Designing a minibinder against Immunity protein 10

The binder covers a sheet of strands on Immunity protein 10, along with adjoining loops and the edge of a helix. This surface mixes nonpolar and polar side chains, many of them acidic. All structures and binding effects here come from computation, not experiment.

Target sequence: MGTFAFEAKSVAIEQPVGEFHLVGFADSEFNTNIYLMLQRALEFDDQDVELGMDTYHVEWCGQESSGYGGISQFVLKTNCAEITFSPNTAETLDGLVRLFISFQLSPSEHLALRAALTSIFEGSGCLVVAGA

Starting binder, 81 residues: MKKKPSNISGAKYQYETDKFDIVVFKQVVQILPKKGNLKPPRYFGSQIIPENITEEELKIVLKKVFSERGISEEEIEKILQ

The two are predicted to dock like this:
């Protein structure tokens, strides 16, 4: 379980103005079984900060494998992403340490993905864009 | 569940139920607790969907999402009516 790889047949990018940033990588468009979903609220109140919810949220293949923060590195390449999770987060994600996601995106879709990820990882310093 | 226009920016439409607002975006559906029940995170559940999902397909997706999050089948049927 420590290393996993899948092809994302669907890459969801949702950034409704004034609401949130979301990026989802899913193995299919409809009957999704394998997915990574990253989200971040645009603003955080004092309660969010007190509860440790003032960062991005990660969900891996189900609500039970989710949490806030915990990506030590996210390398975005032209046709794939290579993700490393911190040890504490890996335990939360059923032992997932490294995740490789392949995909096929147009240049404009890739730019949108990069912009969304930049916003999601604001202040976290984990995003690395390789070979732009 | 009662379909209505959404006031949420970027949302295509939503469904109103007793405990949840089901907000449909282009590629994601989000299940939000009612305003008086909002808790961090801002949603009860979230699921990636195809852009042109039909209502019948959406009900299938929602049934799975509610079930995975511990909602009984009896309550799910009431929500999705």
């Amino acid at each position: 379980m420590g290393t996993f790889a899948f092809e994302a047949k669907s890459v969801a990018i949702e950034q409704p103005v004034g609401e949130f940033h979301l990026v989802g990588f899913a193995d299919s468009e409809f009957n999704t079984n394998i997915y990574l979903m990253l989200q971040r609220a645009l603003e955080f109140d004092d309660q969010d900060v007190e509860l440790g919810m003032d960062t991005y949220h990660v969900e891996w293949c189900g609500q039970e494998s989710s949490g806030y923060g915990g990506i030590s590195q996210f390398v975005l390449k032209t046709n794939c992403a290579e993700i490393t999770f911190s040890p504490n987060t890996a335990e939360t994600l059923d032992g997932l340490v490294r995740l490789f996601i392949s995909f096929q995106l147009s240049p404009s879709e890739h730019l949108a993905l990069r912009a969304a990820l930049t916003s999601i990882f604001e202040g976290s310093g984990c995003l690395v864009v390789a070979g732009a | 569940m009662k379909k209505k226009p959404s006031n949420i920016s970027g949302a295509k439409y939503q469904y109103e139920t007793d405990k949840f607002d089901i907000v449909v975006f282009k590629q994601v559906v989000q299940i939000l607790p009612k305003k008086g029940n909002l808790k961090p995170p801002r949603y009860f559940g979230s699921q990636i969907i195809p852009e042109n999902i039909t209502e019948e397909e959406l009900k299938i997706v929602l049934k799975k999402v509610f079930s995975e999050r511990g909602i009984s089948e009896e309550e799910i049927e009431k929500i999705l009516q």

Each design makes swaps in the baseline, the best binder so far. Residues belong to the binder unless marked as the target's.

1. Problem: Does S9→V/G10→I/S46→L favour or disfavour binding to the target? Solution: It is predicted to disfavour binding. L46 keeps serine's contact with target M37 and adds target L22, while I10 reaches target Q15. However, V9 finds no steady partner, and I8 and F25 lose target E19 and F20 respectively. Bulkier residues may distort the loop at 9 and 10. The baseline stands.

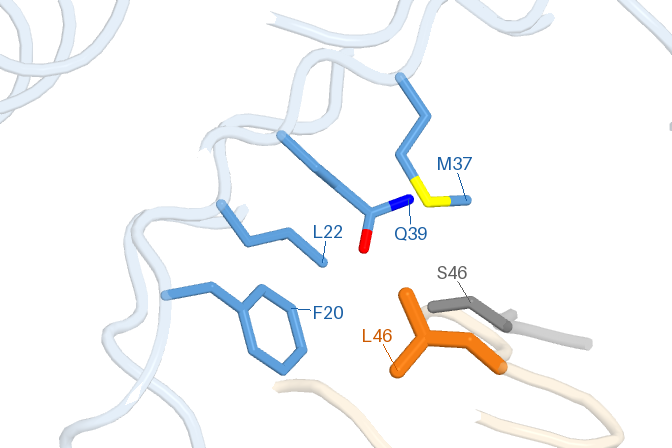
S46→L beside target F20, L22, M37 and Q39, with the old side chain gray, the new one orange and target residues blue. These views use one predicted model apiece and draw its polar contacts as dashes; only those that persist from model to model count as bonds in the text.

2. Problem: Is the I8→V/I60→V design a poorer binder than the baseline? Solution: No, it is modelled as about equivalent. The valines meet target E19 and F30 as the isoleucines do, so slightly shorter side chains seem sufficient. Neither is kept.

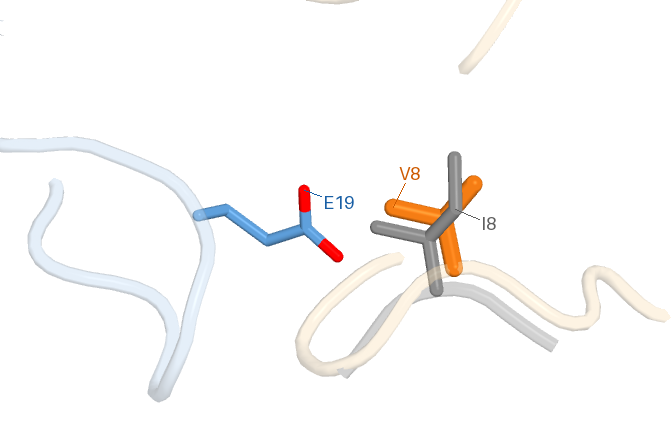
I8→V beside target E19.

3. Problem: Can F44→Y/I49→T be regarded as beneficial for engaging the target? Solution: No, it is predicted to be inconsequential. Before and after, position 44 only grazes target Q63 and position 49 target E29, which probably leaves the new hydroxyls little to do. The baseline stands.

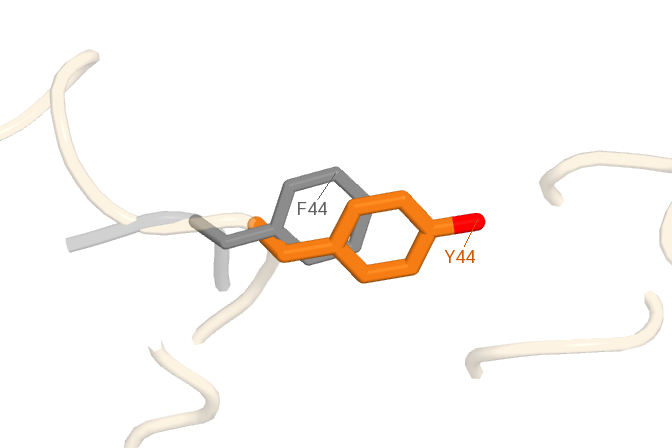
F44→Y, with no target residue near enough to draw.

4. Problem: Does the Y13→I design hold onto the target as well as before? Solution: Yes, about as well in the prediction. Neither side chain at this strand position makes lasting contact with the target. The swap is not kept.

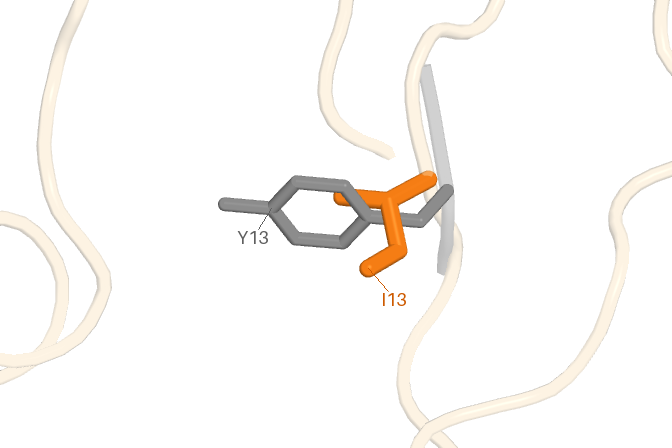
Y13→I, with no target residue near enough to draw.

5. Problem: Does Q27→D favour or disfavour binding? Solution: It strongly disfavours predicted binding and is dropped. In its loop, Q27 rests on target A12 and hydrogen-bonds to the backbone of target V11, while its own backbone bonds to target E14. With aspartate, the binder cannot be placed reliably. The shorter side chain probably falls short of the target's backbone, and its charge may be unwelcome near target E14.

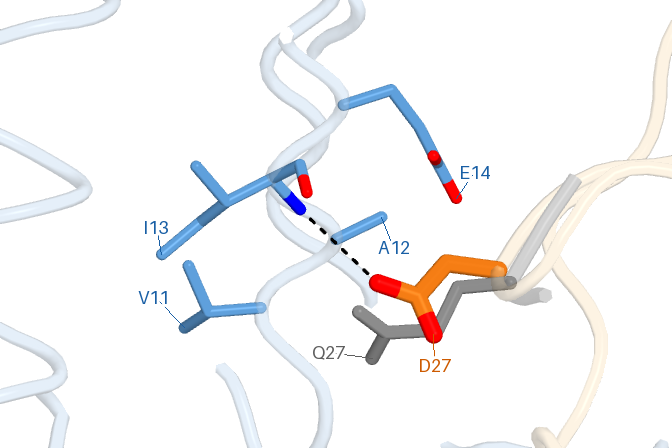
Q27→D beside target V11, A12, I13 and E14.

6. Problem: Is the E57→Q design a poorer binder than the baseline? Solution: No, it is predicted to bind better and becomes the baseline. This helix position lies against target F30 either way, but hydrogen bonds appear from the F44 backbone to target Q63 and from Q47 to target T32. Shedding a negative charge may ease the approach to an acidic surface.

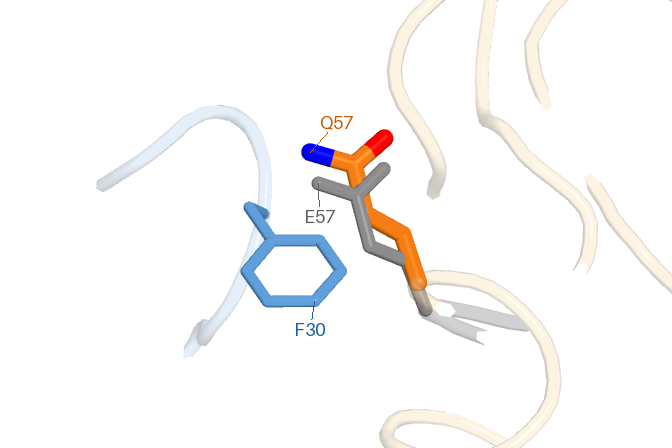
E57→Q beside target F30.

7. Problem: Can F25→L/I48→A be regarded as beneficial? Solution: No, it is computed to be highly detrimental and is dropped. In the baseline, F25 covers target P16 and F20, and I48 sits over target A12, G24 and A26. The new design has no dependable bound structure. Those small target residues probably leave a hollow that alanine cannot fill, though losing the aromatic ring may also matter.

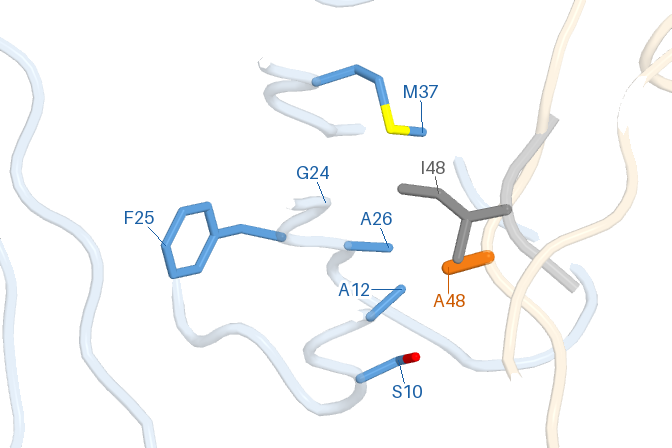
I48→A beside target A12, G24, A26 and M37.

8. Problem: Does the P41→S/R69→Q design hold on as well as before? Solution: Yes, and even better by prediction, so both swaps are kept. Where proline leans on target Y68, S41 bonds to it through the backbone, touches target M53 and hydrogen-bonds to target D48. Nearby, K39 gains a salt bridge with target D45. Q69 preserves arginine's hydrogen bond to target Q63. Serine's hydroxyl and backbone NH, both absent from proline, could explain the gain, but neither swap is tested alone.

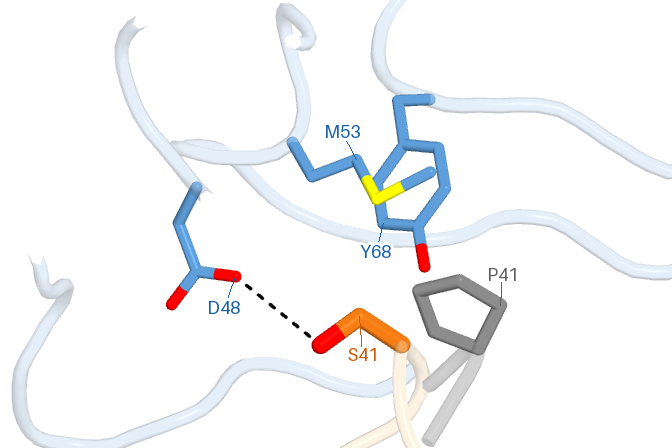
P41→S beside target D48, M53 and Y68, with the old binder laid onto the new pose.

9. Problem: Does Q30→F/Y43→Q/Q47→M favour or disfavour binding? Solution: It favours predicted binding, and all three swaps enter the baseline. Strand position 30 trades a hydrogen bond to target Q39 for packing against target F20. Q43 bonds to target Q39, which tyrosine merely rests against, and M47 stays on target Y35. Pairing aromatic rings while another residue supplies the hydrogen bond plausibly helps, though the contributions cannot be separated.

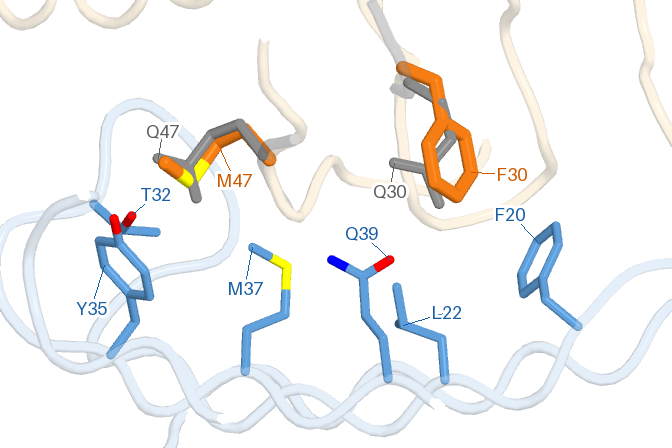
Q30→F/Q47→M among target F20, L22, Y35 and Q39.

10. Problem: Is the Q27→W/I48→K design a poorer binder than the baseline? Solution: Yes, far poorer in the prediction, and it is dropped. No convincing complex emerges. Tryptophan probably cannot reproduce glutamine's bonds to the backbone of target V11 and I13, while lysine would bury a charge over target A12, G24 and A26. Either could be responsible.

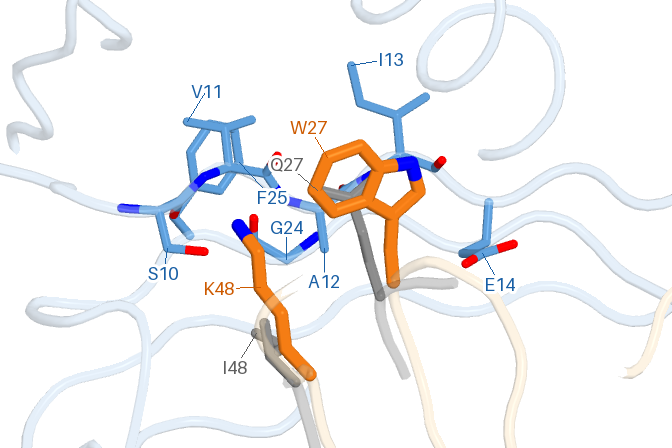
Q27→W/I48→K laid onto the earlier pose, near target V11, A12, I13 and G24.

11. Problem: Can V28→K/P40→N/Q57→M be regarded as beneficial? Solution: No, it is predicted to be severely detrimental, and the baseline stands. Beforehand, V28 contacts target E14 and L22, P40 lies against target Q39, H57 and Y68, and Q57 meets target F30. Afterwards, the placement is too uncertain to read contacts. Crowding lysine against target L22 or loosening the proline loop might be the cause.

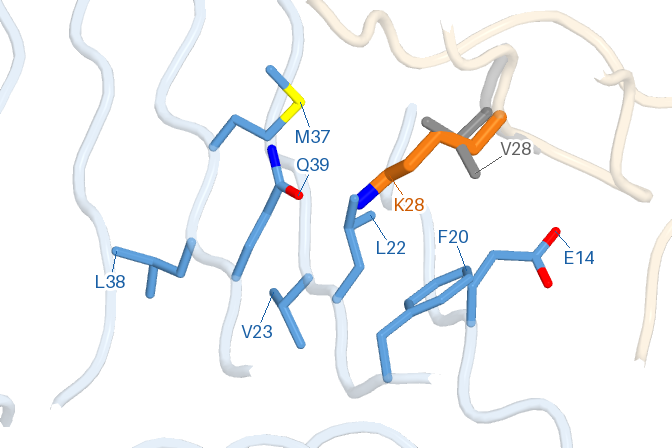
V28→K laid onto the earlier pose, near target E14, F20, L22 and M37.

12. Problem: Does the M47→T/I60→T/K64→Q design hold on as well as before? Solution: No, it is expected to hold on far less well and is dropped. No reliable bound arrangement is found. The small, polar threonines may give up the packing of M47 on target Y35 and I60 on target F30. Glutamine may also miss lysine's hydrogen bonds to target N33 and the backbone of target T32.

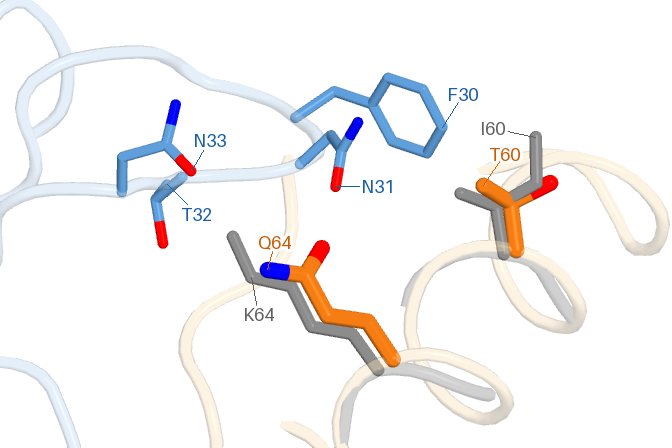
I60→T/K64→Q laid onto the earlier pose, near target F30, N31, T32 and N33.

13. Problem: Does K39→R favour or disfavour binding? Solution: It is predicted to do neither, so lysine stays. Both loop residues rest on target A41, bond to the backbone of target E43 and form salt bridges with target D45 and D48. Either long, positive side chain seems to suit this acidic patch.

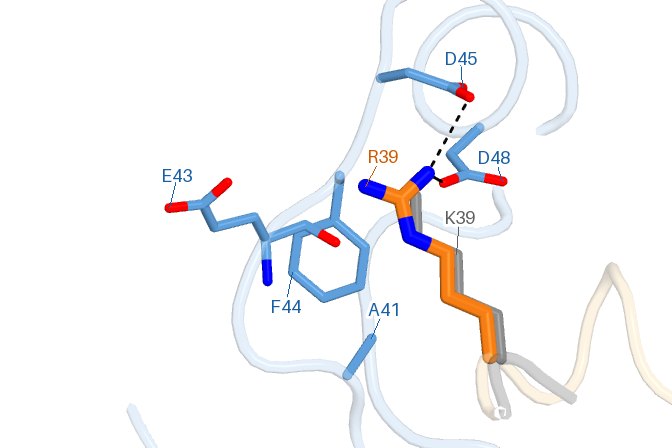
K39→R beside target A41, E43, D45 and D48.

14. Problem: Is the L38→Y/Q69→L design a poorer binder than the baseline? Solution: No, its computed binding is about equivalent. Y38 retains leucine's contact with target F20, leaves target E19 and hydrogen-bonds to target Q39, whereas L69 forfeits the bond to target Q63. Gains and losses may cancel, or each may be small. Neither swap is kept.

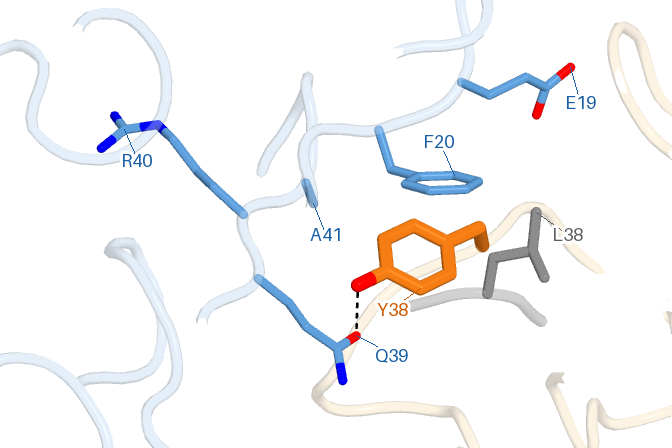
L38→Y beside target E19, F20 and Q39.

15. Problem: Can F30→Q/Q57→E/V65→I be regarded as beneficial? Solution: No, it is modelled as detrimental and is dropped. The contacts explain little: Q30 still meets target F20 and adds a bond to target Q39, E57 stays on target F30, and position 65 remains without a steady partner. Losing the ring or restoring the negative charge may carry the cost.

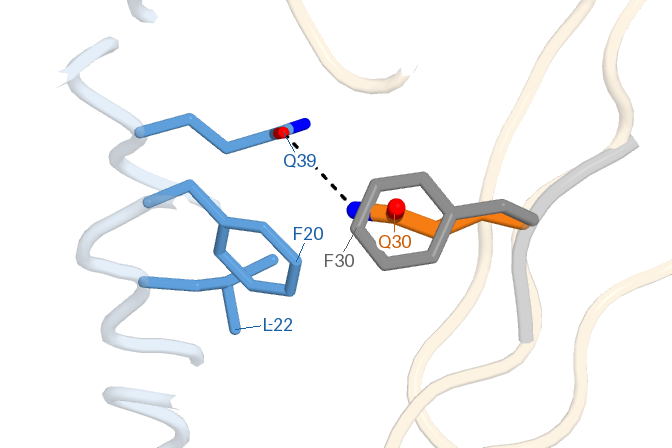
F30→Q beside target F20, L22 and Q39.

16. Problem: Does the F25→L/S41→W/K64→Y design hold on as well as before? Solution: No, its predicted hold is far weaker, and it is dropped. The binder sits differently: position 25 moves from target P16 and F20 to target A5 and F6, W41 loses the bond to target Y68, and Y64 loses those to target T32 and N33. The large new rings may not fit the original arrangement.

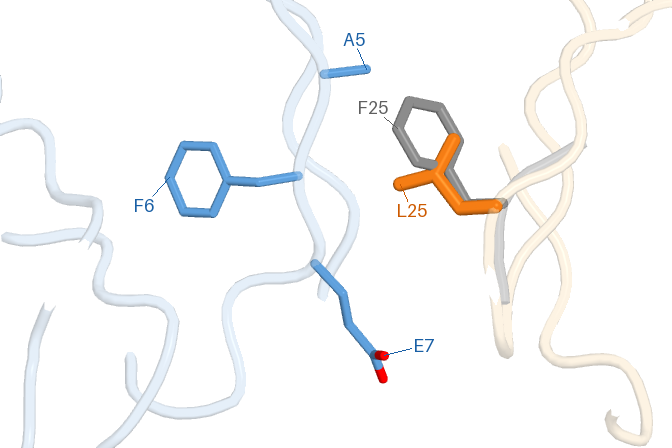
F25→L beside target A5, F6 and E7, with the old binder laid onto the new pose.

17. Problem: Does I49→W favour or disfavour binding? Solution: It strongly disfavours computed binding and is dropped. Either loop residue only brushes target E29, yet Q27, M47 and I60 lose their packing on target E14, Y35 and F30 respectively. Tryptophan's bulk may unsettle the wider interface, since its own contacts do not explain the loss.

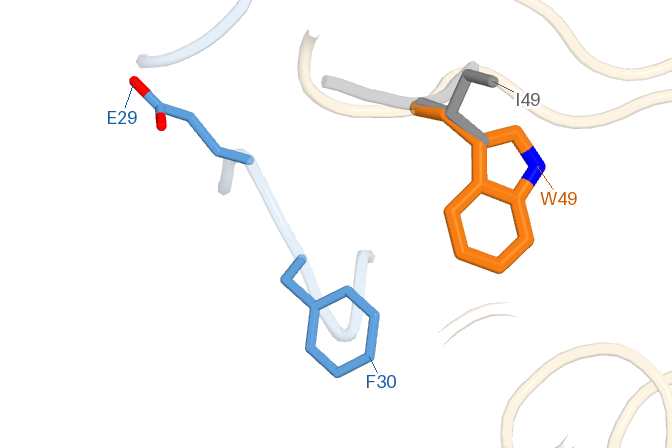
I49→W beside target E29 and F30.

18. Problem: Is the F30→Q/E68→Q design a poorer binder than the baseline? Solution: Yes, it is predicted to be poorer and is dropped. Q30 still touches target F20, while position 68 loses only a glancing approach to target G62 and E64. Together with design 15, this suggests that phenylalanine suits position 30 better, although F30→Q is never tested alone.

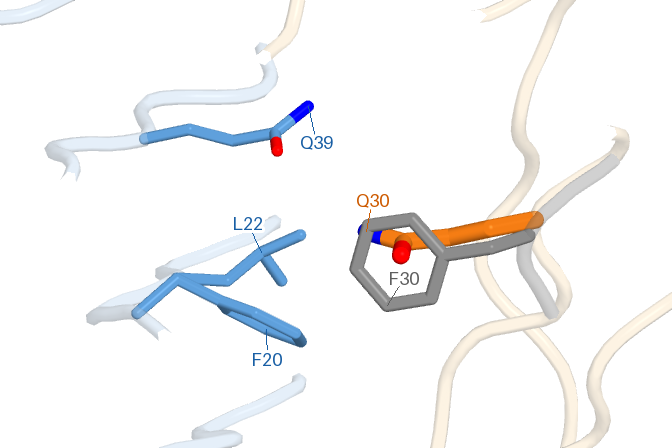
F30→Q near target F20, L22 and Q39.

The best overall is design 9, which carries Q30→F/P41→S/Y43→Q/Q47→M/E57→Q/R69→Q. It is predicted to bind far better than the starting binder, and its interface is modelled with confidence.

Final binder: MKKKPSNISGAKYQYETDKFDIVVFKQVVFILPKKGNLKPSRQFGSMIIPENITEEQLKIVLKKVFSEQGISEEEIEKILQ

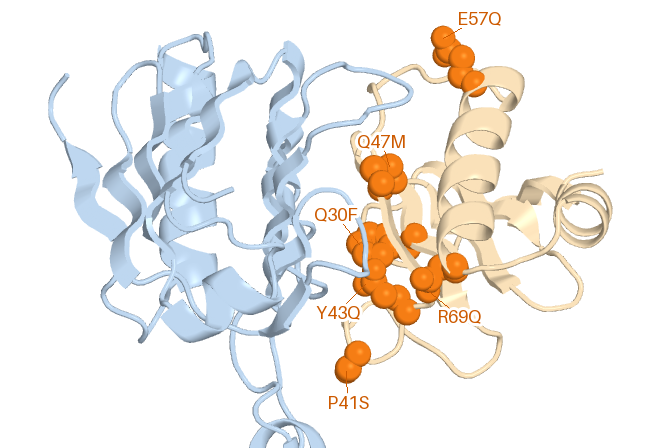
The final complex, with the target pale blue, the binder pale orange and side chains that differ from the start as orange spheres.

What does this target want from a binder? The predictions favour nonpolar side chains across its sheet and neighbouring loops: I48 over target A12, G24 and A26, V28 against target L22, F25 and F30 around target F20, and isoleucine or valine at 60 against target F30. Among polar contacts, they favour glutamine at 27 for the target's backbone, lysine or arginine at 39 for target D45 and D48, serine at 41, glutamine at 43 and lysine at 64. At 57 they prefer glutamine to glutamate.

They discourage aspartate at 27 and tryptophan at 49, each tested alone. With less certainty, because the swaps come in groups, they also discourage shrinking 25 or 48, putting a charge at 28 or 48, and placing large rings at 27, 41 or 64.